The problem at this site is to satisfy the backbone hydrogen bonds of an open β-strand while covering the largely nonpolar helices beside it. The target is a bacterial enoyl-ACP reductase-like protein, and the starting design is a 93-residue minibinder. The structures and the effects on binding all come from computational prediction, and none is measured.

Target sequence: MTVSGGGAIVNVSSAAATLGSPGEYVHYAAAKGAVDTMTVGLSKEVGPAGIRVNAVAPGVIRTEFHADPERPDKLGPSTPLGRPGLPEEIAGAVAWLLSPDASYATGTVMRVAGGR

Starting binder: GTTERTVRVGNATVTIITEDDELVVVVAIDFGEGEEELSPEDMFKIAELQYQVNRAAIDGDVERLRRALREIHKYAPKASIDVQIRHRRRRRQ

A model of the two together, with the target as the first chain:
């Protein structure tokens, strides 16, 4: 039973899914790769019902739930933008994907990672 | 009408609002620094449960959604889970 009138889903994945996270978090990267793949598969299944399914893949983001608050400060400077991202910077990408301006976007995984 | 349901899972609050015939879902699962305590099997199970959240939202199956979120919390009690479901008004004629 599908929702009438269409809809939009955004999954939050990670840039690790394509970077692989060697030496530390390979299984995390793999699990997020599964999120990317399911996003593509679901988009094809429900696109005919007018439902778009996309993902955002954040890079290094400063959040309050990071057990090591120094990790964003350690990795952020290595990005081309020279800093970690902020949660609101990810929220903006999510909002765009949910908006009518993204009406032709489905099945995409948008990396928002400061260039990394 | 409008139906609102709020569920807390770990550090996240999930608010489900249904106002019209359009579905809007955001699924975010962040393991935080506790991820080193999770086995590869557990992380893959959480990815599968994220699929269940997507499917439940597509089907409008609130009970399936709630079960999937409880299972995620069981495997990753320190994970930050953000699921936003909202309906938007049609803007096109």
């Amino acid at each position: 039973m599908t929702v009438s009138g269409g809809g939009a889903i955004v999954n939050v994945s990670s840039a690790a899914a394509t970077l692989g996270s060697p030496g530390e978090y390979v299984h995390y990267a793999a699990a997020k790769g599964a999120v990317d793949t399911m996003t593509v598969g679901l988009s094809k299944e429900v696109g005919p019902a007018g439902i778009r399914v996309n993902a955002v893949a954040p890079g290094v983001i400063r959040t309050e739930f990071h057990a090591d608050p120094e990790r964003p400060d350690k990795l952020g400077p290595s990005t081309p933008l020279g800093r970690p991202g902020l949660p609101e910077e990810i929220a903006g990408a999510v909002a765009w994907l949910l908006s009518p301006d993204a009406s032709y976007a489905t099945g995409t995984v948008m990396r928002v990672a400061g260039g990394r | 009408g409008t139906t609102e349901r709020t569920v807390r899972v770990g550090n996240a609050t999930v608010t489900i609002i249904t106002e019209d015939d359009e579905l809007v879902v955001v699924v975010a699962i962040d393991f935080g620094e506790g991820e080193e305590e999770l086995s590869p099997e557990d992380m893959f199970k959480i990815a599968e449960l994220q699929y269940q959240v997507n499917r439940a939202a597509i089907d409008g199956d609130v009970e399936r959604l709630r079960r999937a979120l409880r299972e995620i919390h069981k495997y990753a009690p320190k994970a930050s889970i953000d699921v936003q479901i909202r309906h938007r008004r049609r803007r096109r004629q």

The binder's third strand pairs with the target's backbone from G6 to V12. Its first helix lies near target Y25, and its second runs along the target from H27 to V46. Each round makes swaps in the parent, the best binder so far.

## Round 1: F44M

F44M is predicted to be tolerated, and the parent stays. In the binder's second helix, phenylalanine covers target A30 and A31, whereas methionine reaches only A31. The ring's extra coverage seems to count for little.

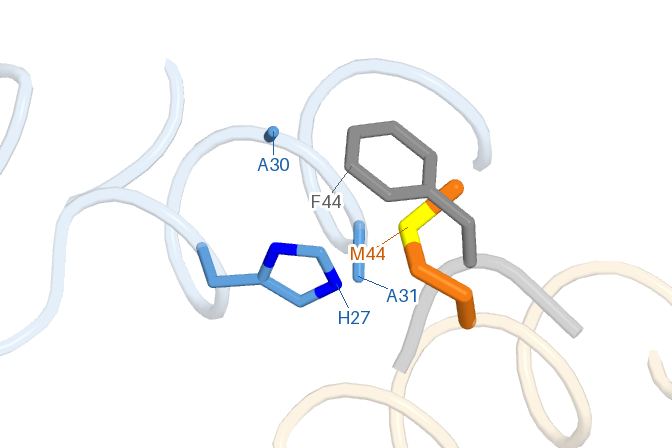
F44M beside target H27, A30 and A31, with the old side chain in gray, the new one in orange and target residues in blue. Throughout, dashed lines are the polar contacts of just the one model drawn; the text follows the consensus of the predictions, so the two can differ.

## Round 2: V27K

With V27K, predicted affinity is about the same, so valine stays. The strand's backbone hydrogen bonds from this position to target V10 and V12 disappear, as do those from binder L23, and the pose shifts. New contacts from the first helix to target Y28, T63 and F65 may compensate.

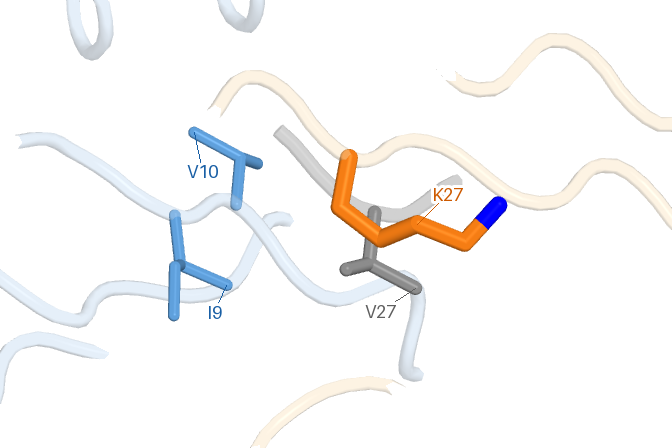
V27K near target I9 and V10, with the old binder overlaid on the new pose.

## Round 3: R88M

R88M is expected to leave affinity much as it is, and is not kept. The arginine, in the fourth strand, only grazes target L98 and P100, and methionine finds no lasting contact, so there is probably little to lose.

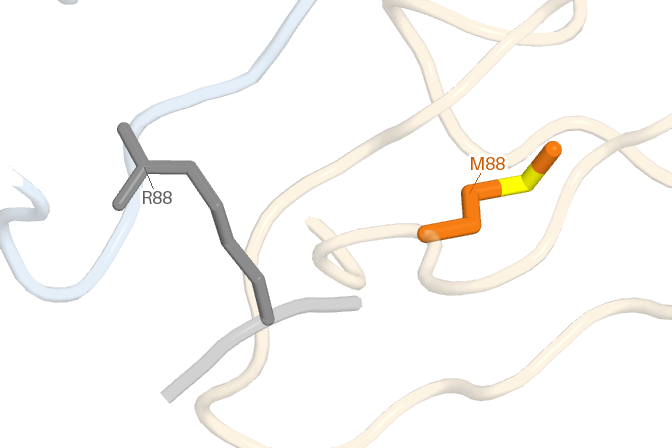
R88M with the old binder overlaid on the new pose and no target residue near enough to draw.

## Round 4: R55T

R55T is predicted to be tolerated, without displacing the parent. The second helix gives up its salt bridge to target E45, and threonine just brushes target L42. Gains nearby, including a hydrogen bond from binder Q50 to target N11, may offset the loss.

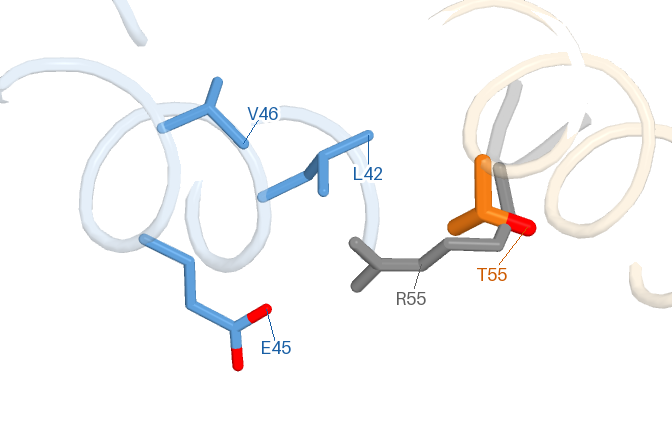
R55T with target L42, E45 and V46.

## Round 5: R88K

Predicted binding is essentially unchanged by R88K, and arginine remains. Lysine keeps the charge but loses the faint contact with target L98 and P100. Since neutral methionine fares alike, charge here appears unimportant.

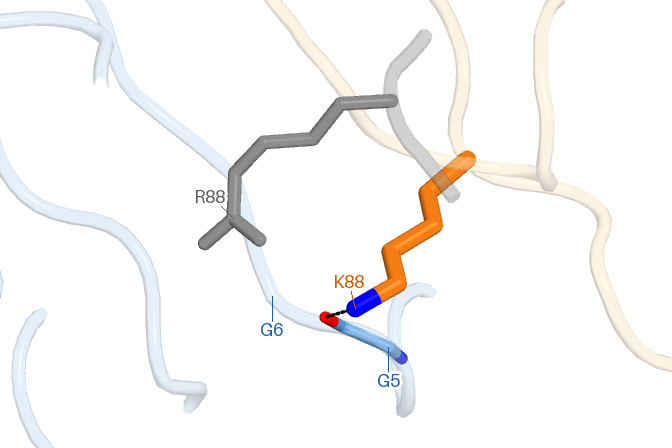
R88K near target G5 and G6, with the old binder overlaid on the new pose.

## Round 6: L23M+E33I

L23M+E33I leaves predicted affinity about level, and neither swap is kept. Binder position 23 loses its contact with target V3 and its backbone bonds to G6 and A8, while position 33 retains target H66 but not A67. Added contacts with target Y28 and A31 may balance the frayed strand pairing.

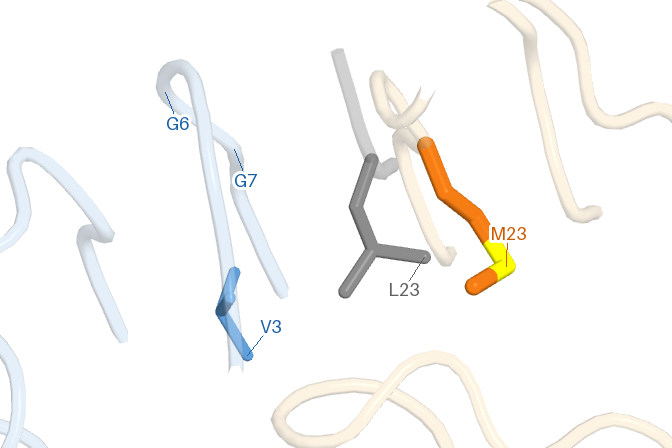
L23M with target V3, G6 and G7.

## Round 7: E35I

E35I is predicted to be advantageous and enters the parent. Glutamate in the first helix only skims target Y25 and H27, but isoleucine settles against target Y25 and Y28. A branched hydrocarbon plausibly suits these aromatic rings better than a carboxylate, which is costly to remove from water.

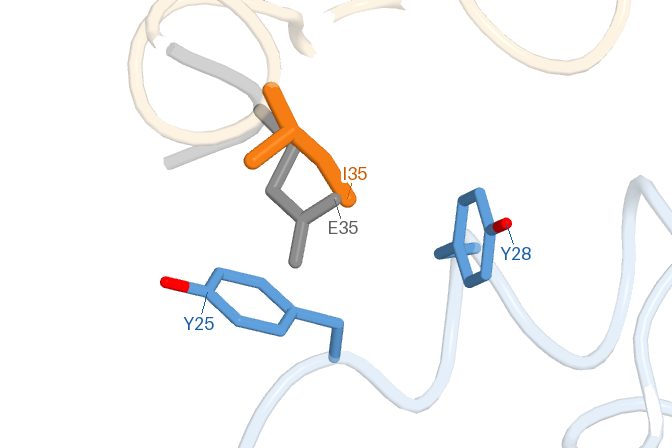
E35I with target Y25 and Y28.

## Round 8: I29E+F31R

For I29E+F31R, predicted binding is weaker, so both are dropped. Binder position 29 loses its light contact with target K32. In the following loop, phenylalanine rests on target Y28, whereas arginine merely approaches target T63, and the pose shifts. Replacing nonpolar groups with charges is a likely cause, though either swap could be responsible.

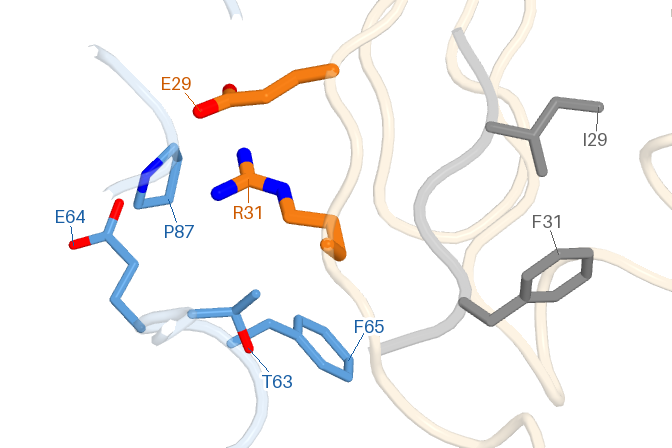
I29E+F31R near target T63, E64, F65 and P87, with the old binder overlaid on the new pose.

## Round 9: E48Y+Q50N

With E48Y+Q50N, predicted affinity increases, and both swaps carry forward. In the second helix, Q50 lies against target V35 and M38; the shorter asparagine keeps M38 and hydrogen-bonds to target N11. Position 48 has no stable target contact before or after, while hydrogen bonds appear elsewhere to target K32 and L98. The repositioned amide is an attractive explanation, but neither swap is tested alone.

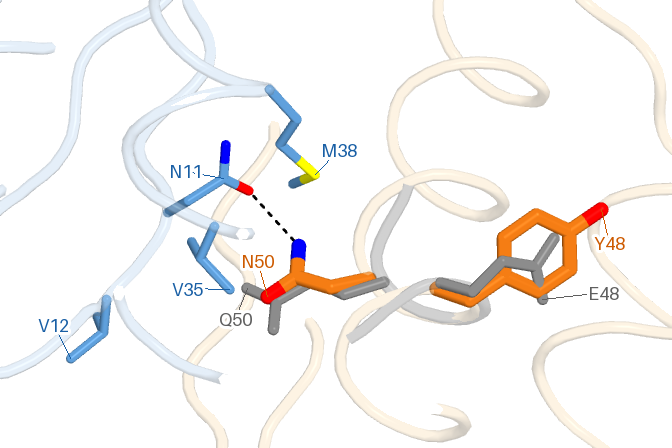
E48Y+Q50N with target N11, V12, V35 and M38.

## Round 10: I58L+R90F

I58L+R90F is predicted to be tolerated, and the parent is retained. Leucine preserves isoleucine's contacts with target I9 and V46 and its backbone bond to target V3, and adds target I51. Binder loop position 90 loses a marginal contact with target G5. The nonpolar patch apparently accepts either isomer at 58.

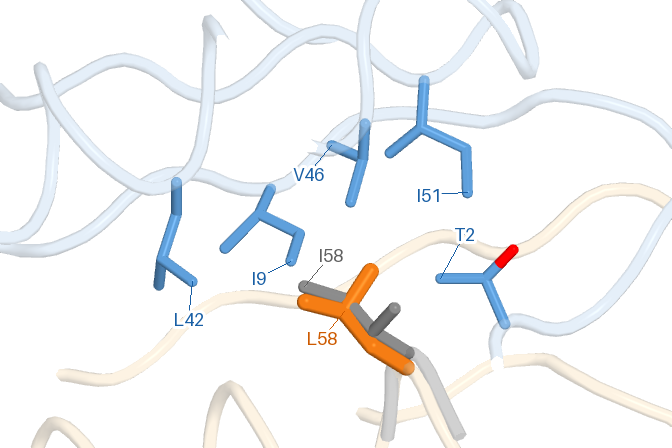
I58L with target T2, I9, L42, V46 and I51.

## Round 11: N50Y+I58V

N50Y+I58V is expected to reduce affinity and is set aside. Tyrosine exchanges the hydrogen bond to target N11 for bonds to target K32 and the V12 backbone, while valine trades target I9 for I51. Binder I29 also loses its bond to K32, and binder Y51 leaves target L42. The bulky ring may disturb its neighbours, or valine may be too small.

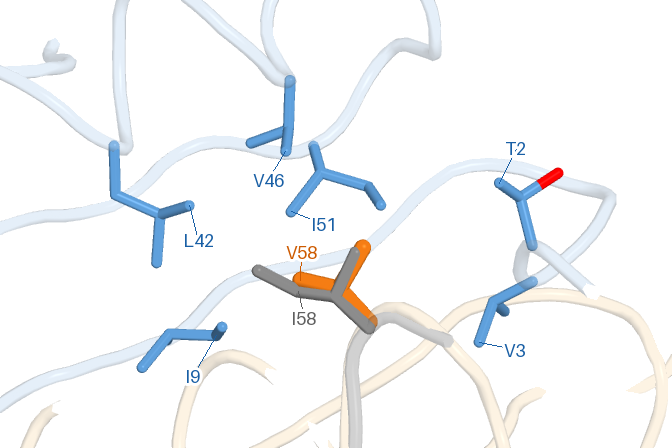
I58V with target T2, V3, I9, L42, V46 and I51.

## Round 12: D30N+A47L

Predicted affinity decreases with D30N+A47L, so the parent stands. Asparagine brings position 30 only just within reach of target V12. In the second helix, alanine sits against target A31, whereas leucine meets A34 and V35, and binder N50 loses target M38. A larger side chain may fit poorly between these helices, although D30N could contribute.

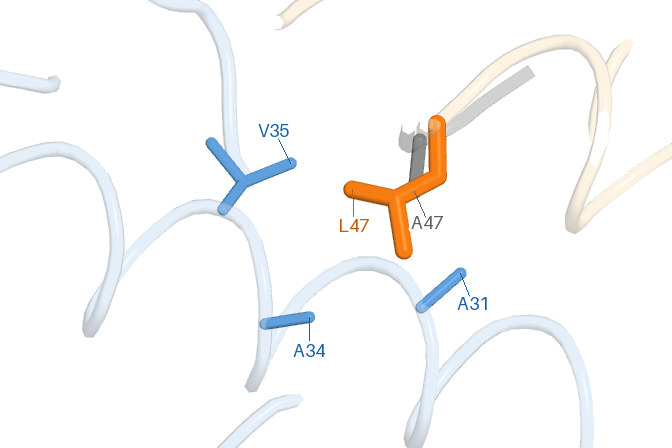
A47L with target A31, A34 and V35.

## Round 13: I58N+R90T

I58N+R90T is predicted to be severely damaging and is discarded. Asparagine loses target I9 and the backbone bond to target V3, and scarcely reaches target V46 and I51. Position 90 stays peripheral, moving from target G5 to V3. The likelier culprit is therefore the polar amide facing a hydrophobic patch, though it is not isolated.

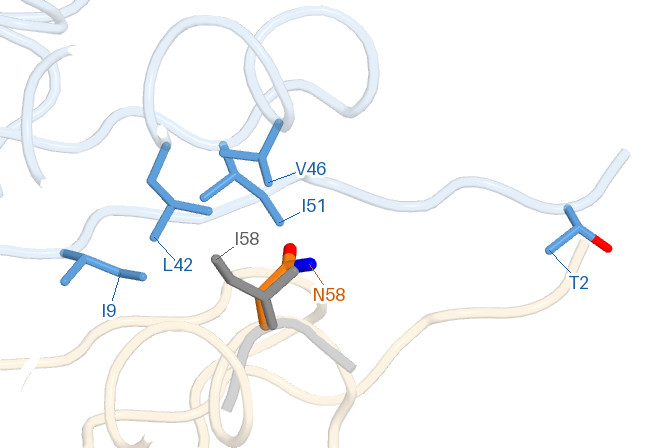
I58N with target T2, I9, L42, V46 and I51.

## Round 14: P40F+F44A

P40F+F44A makes little difference to predicted binding and is not adopted. Phenylalanine at 40 keeps proline's contact with target H27 and adds A30, while alanine at 44 releases A30 and nearly loses target A31. In effect the ring moves one helical turn, perhaps replacing some of the lost coverage.

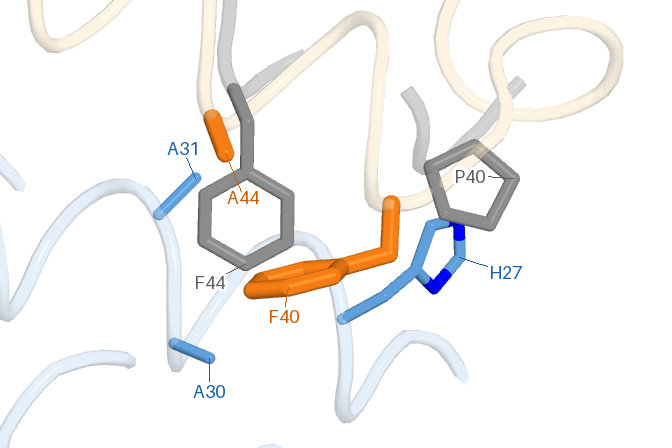
P40F+F44A with target H27, A30 and A31.

## Round 15: I35V+Y51Q

After I35V+Y51Q, predicted binding is weaker, and neither swap survives. Valine still meets target Y25 but no longer Y28, and glutamine keeps target M38 but not L42. Both shrink the nonpolar surface covered, which probably explains the decline, in unknown shares.

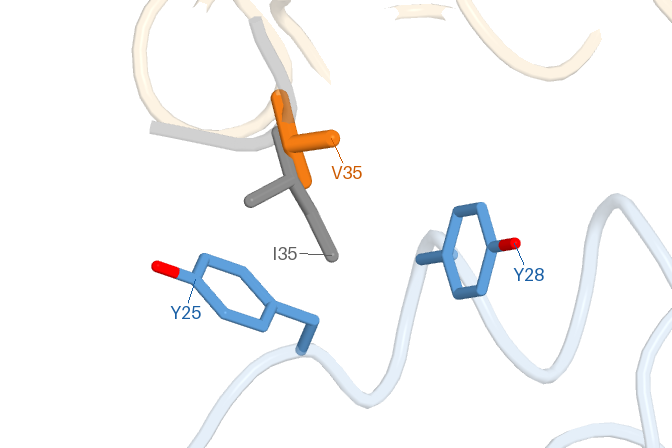
I35V with target Y25 and Y28.

## Round 16: V24L+V53I

V24L+V53I is expected to enhance affinity, and the pair joins the parent. In the third strand, valine leans on target L98, whereas leucine only brushes L98 and A8. Position 53 makes no persistent target contact in either form. These direct contacts do not explain the gain. The second helix may settle differently, since binder Y48 now meets target M38, binder N50 moves from M38 to V35, and binder N54 reaches target I9.

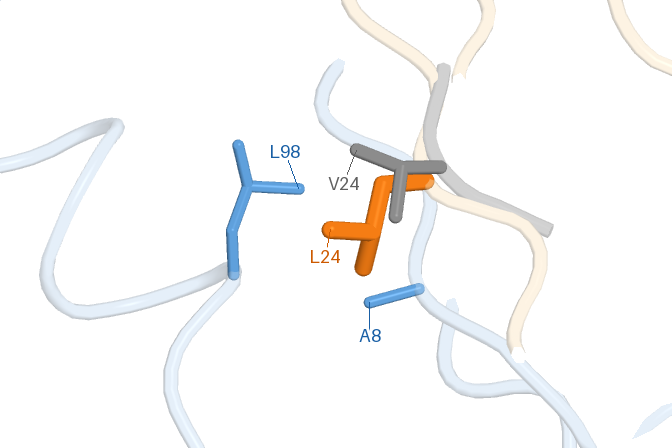
V24L with target A8 and L98.

## Round 17: E36P+G60D

E36P+G60D is predicted to be damaging, leaving the parent in place. Proline keeps little of glutamate's contact with target Y25, and loop position 60 has no steady partner on the target either way. Backbone strain is possible from both swaps, since proline can disrupt a helix and aspartate is less flexible than glycine.

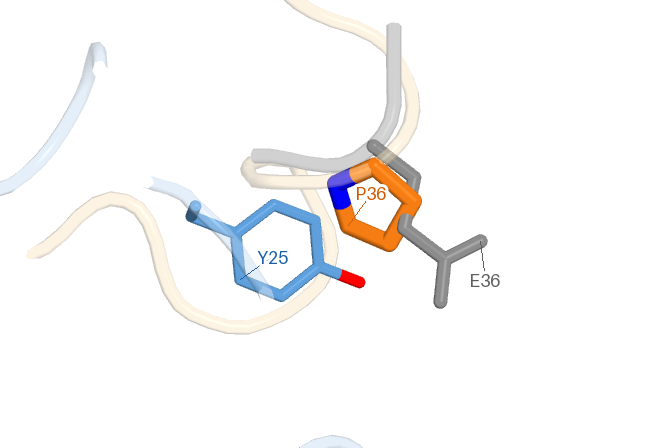
E36P with target Y25.

## What this target wants

The best design comes from round 16 and carries V24L+E35I+E48Y+Q50N+V53I. Its predicted binding is far stronger than the starting design's, and its interface is modelled with confidence.

Final binder: GTTERTVRVGNATVTIITEDDELLVVVAIDFGEGIEELSPEDMFKIAYLNYQINRAAIDGDVERLRRALREIHKYAPKASIDVQIRHRRRRRQ

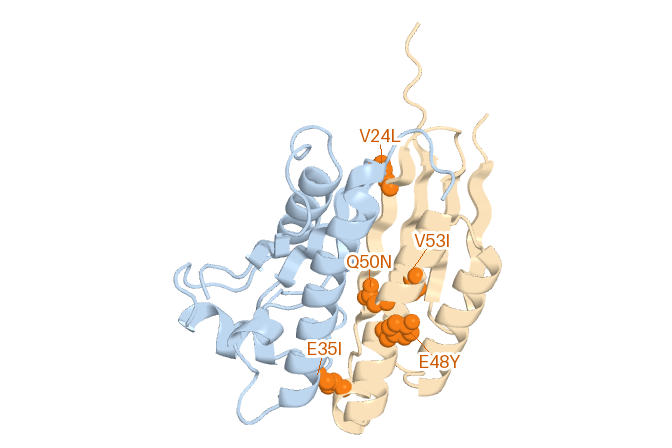
The final complex, with the target in pale blue, the binder in pale orange and side chains that differ from the start as orange spheres.

The predictions favor a paired strand flanked by nonpolar side chains. Binder L23, V25 and V27 supply backbone hydrogen bonds along target G6 to V12, binder I29 bonds through its backbone to target K32, and binder V26 covers target V94 and L98. Some pairing can be lost at no predicted cost when other contacts appear.

Beside the strand, they favor hydrophobic groups with enough reach: isoleucine at binder 35 spanning target Y25 and Y28, phenylalanine at 31 against Y28, tyrosine at 51 across target M38 and L42, and isoleucine or leucine at 58 against target I9, V46 and I51. Target N11 is a polar spot in this surface, met by the short amides of binder N50 and N54. Binder positions 44, 55 and 88 look more forgiving.

Above all, the predictions argue against a polar residue at binder 58. They also disfavor designs with charges at 29 and 31, added bulk at 47 or 50, smaller side chains at 35 and 51, or proline at 36 with aspartate at 60. Each of these cautions comes from paired swaps, so blame on any single residue remains an inference.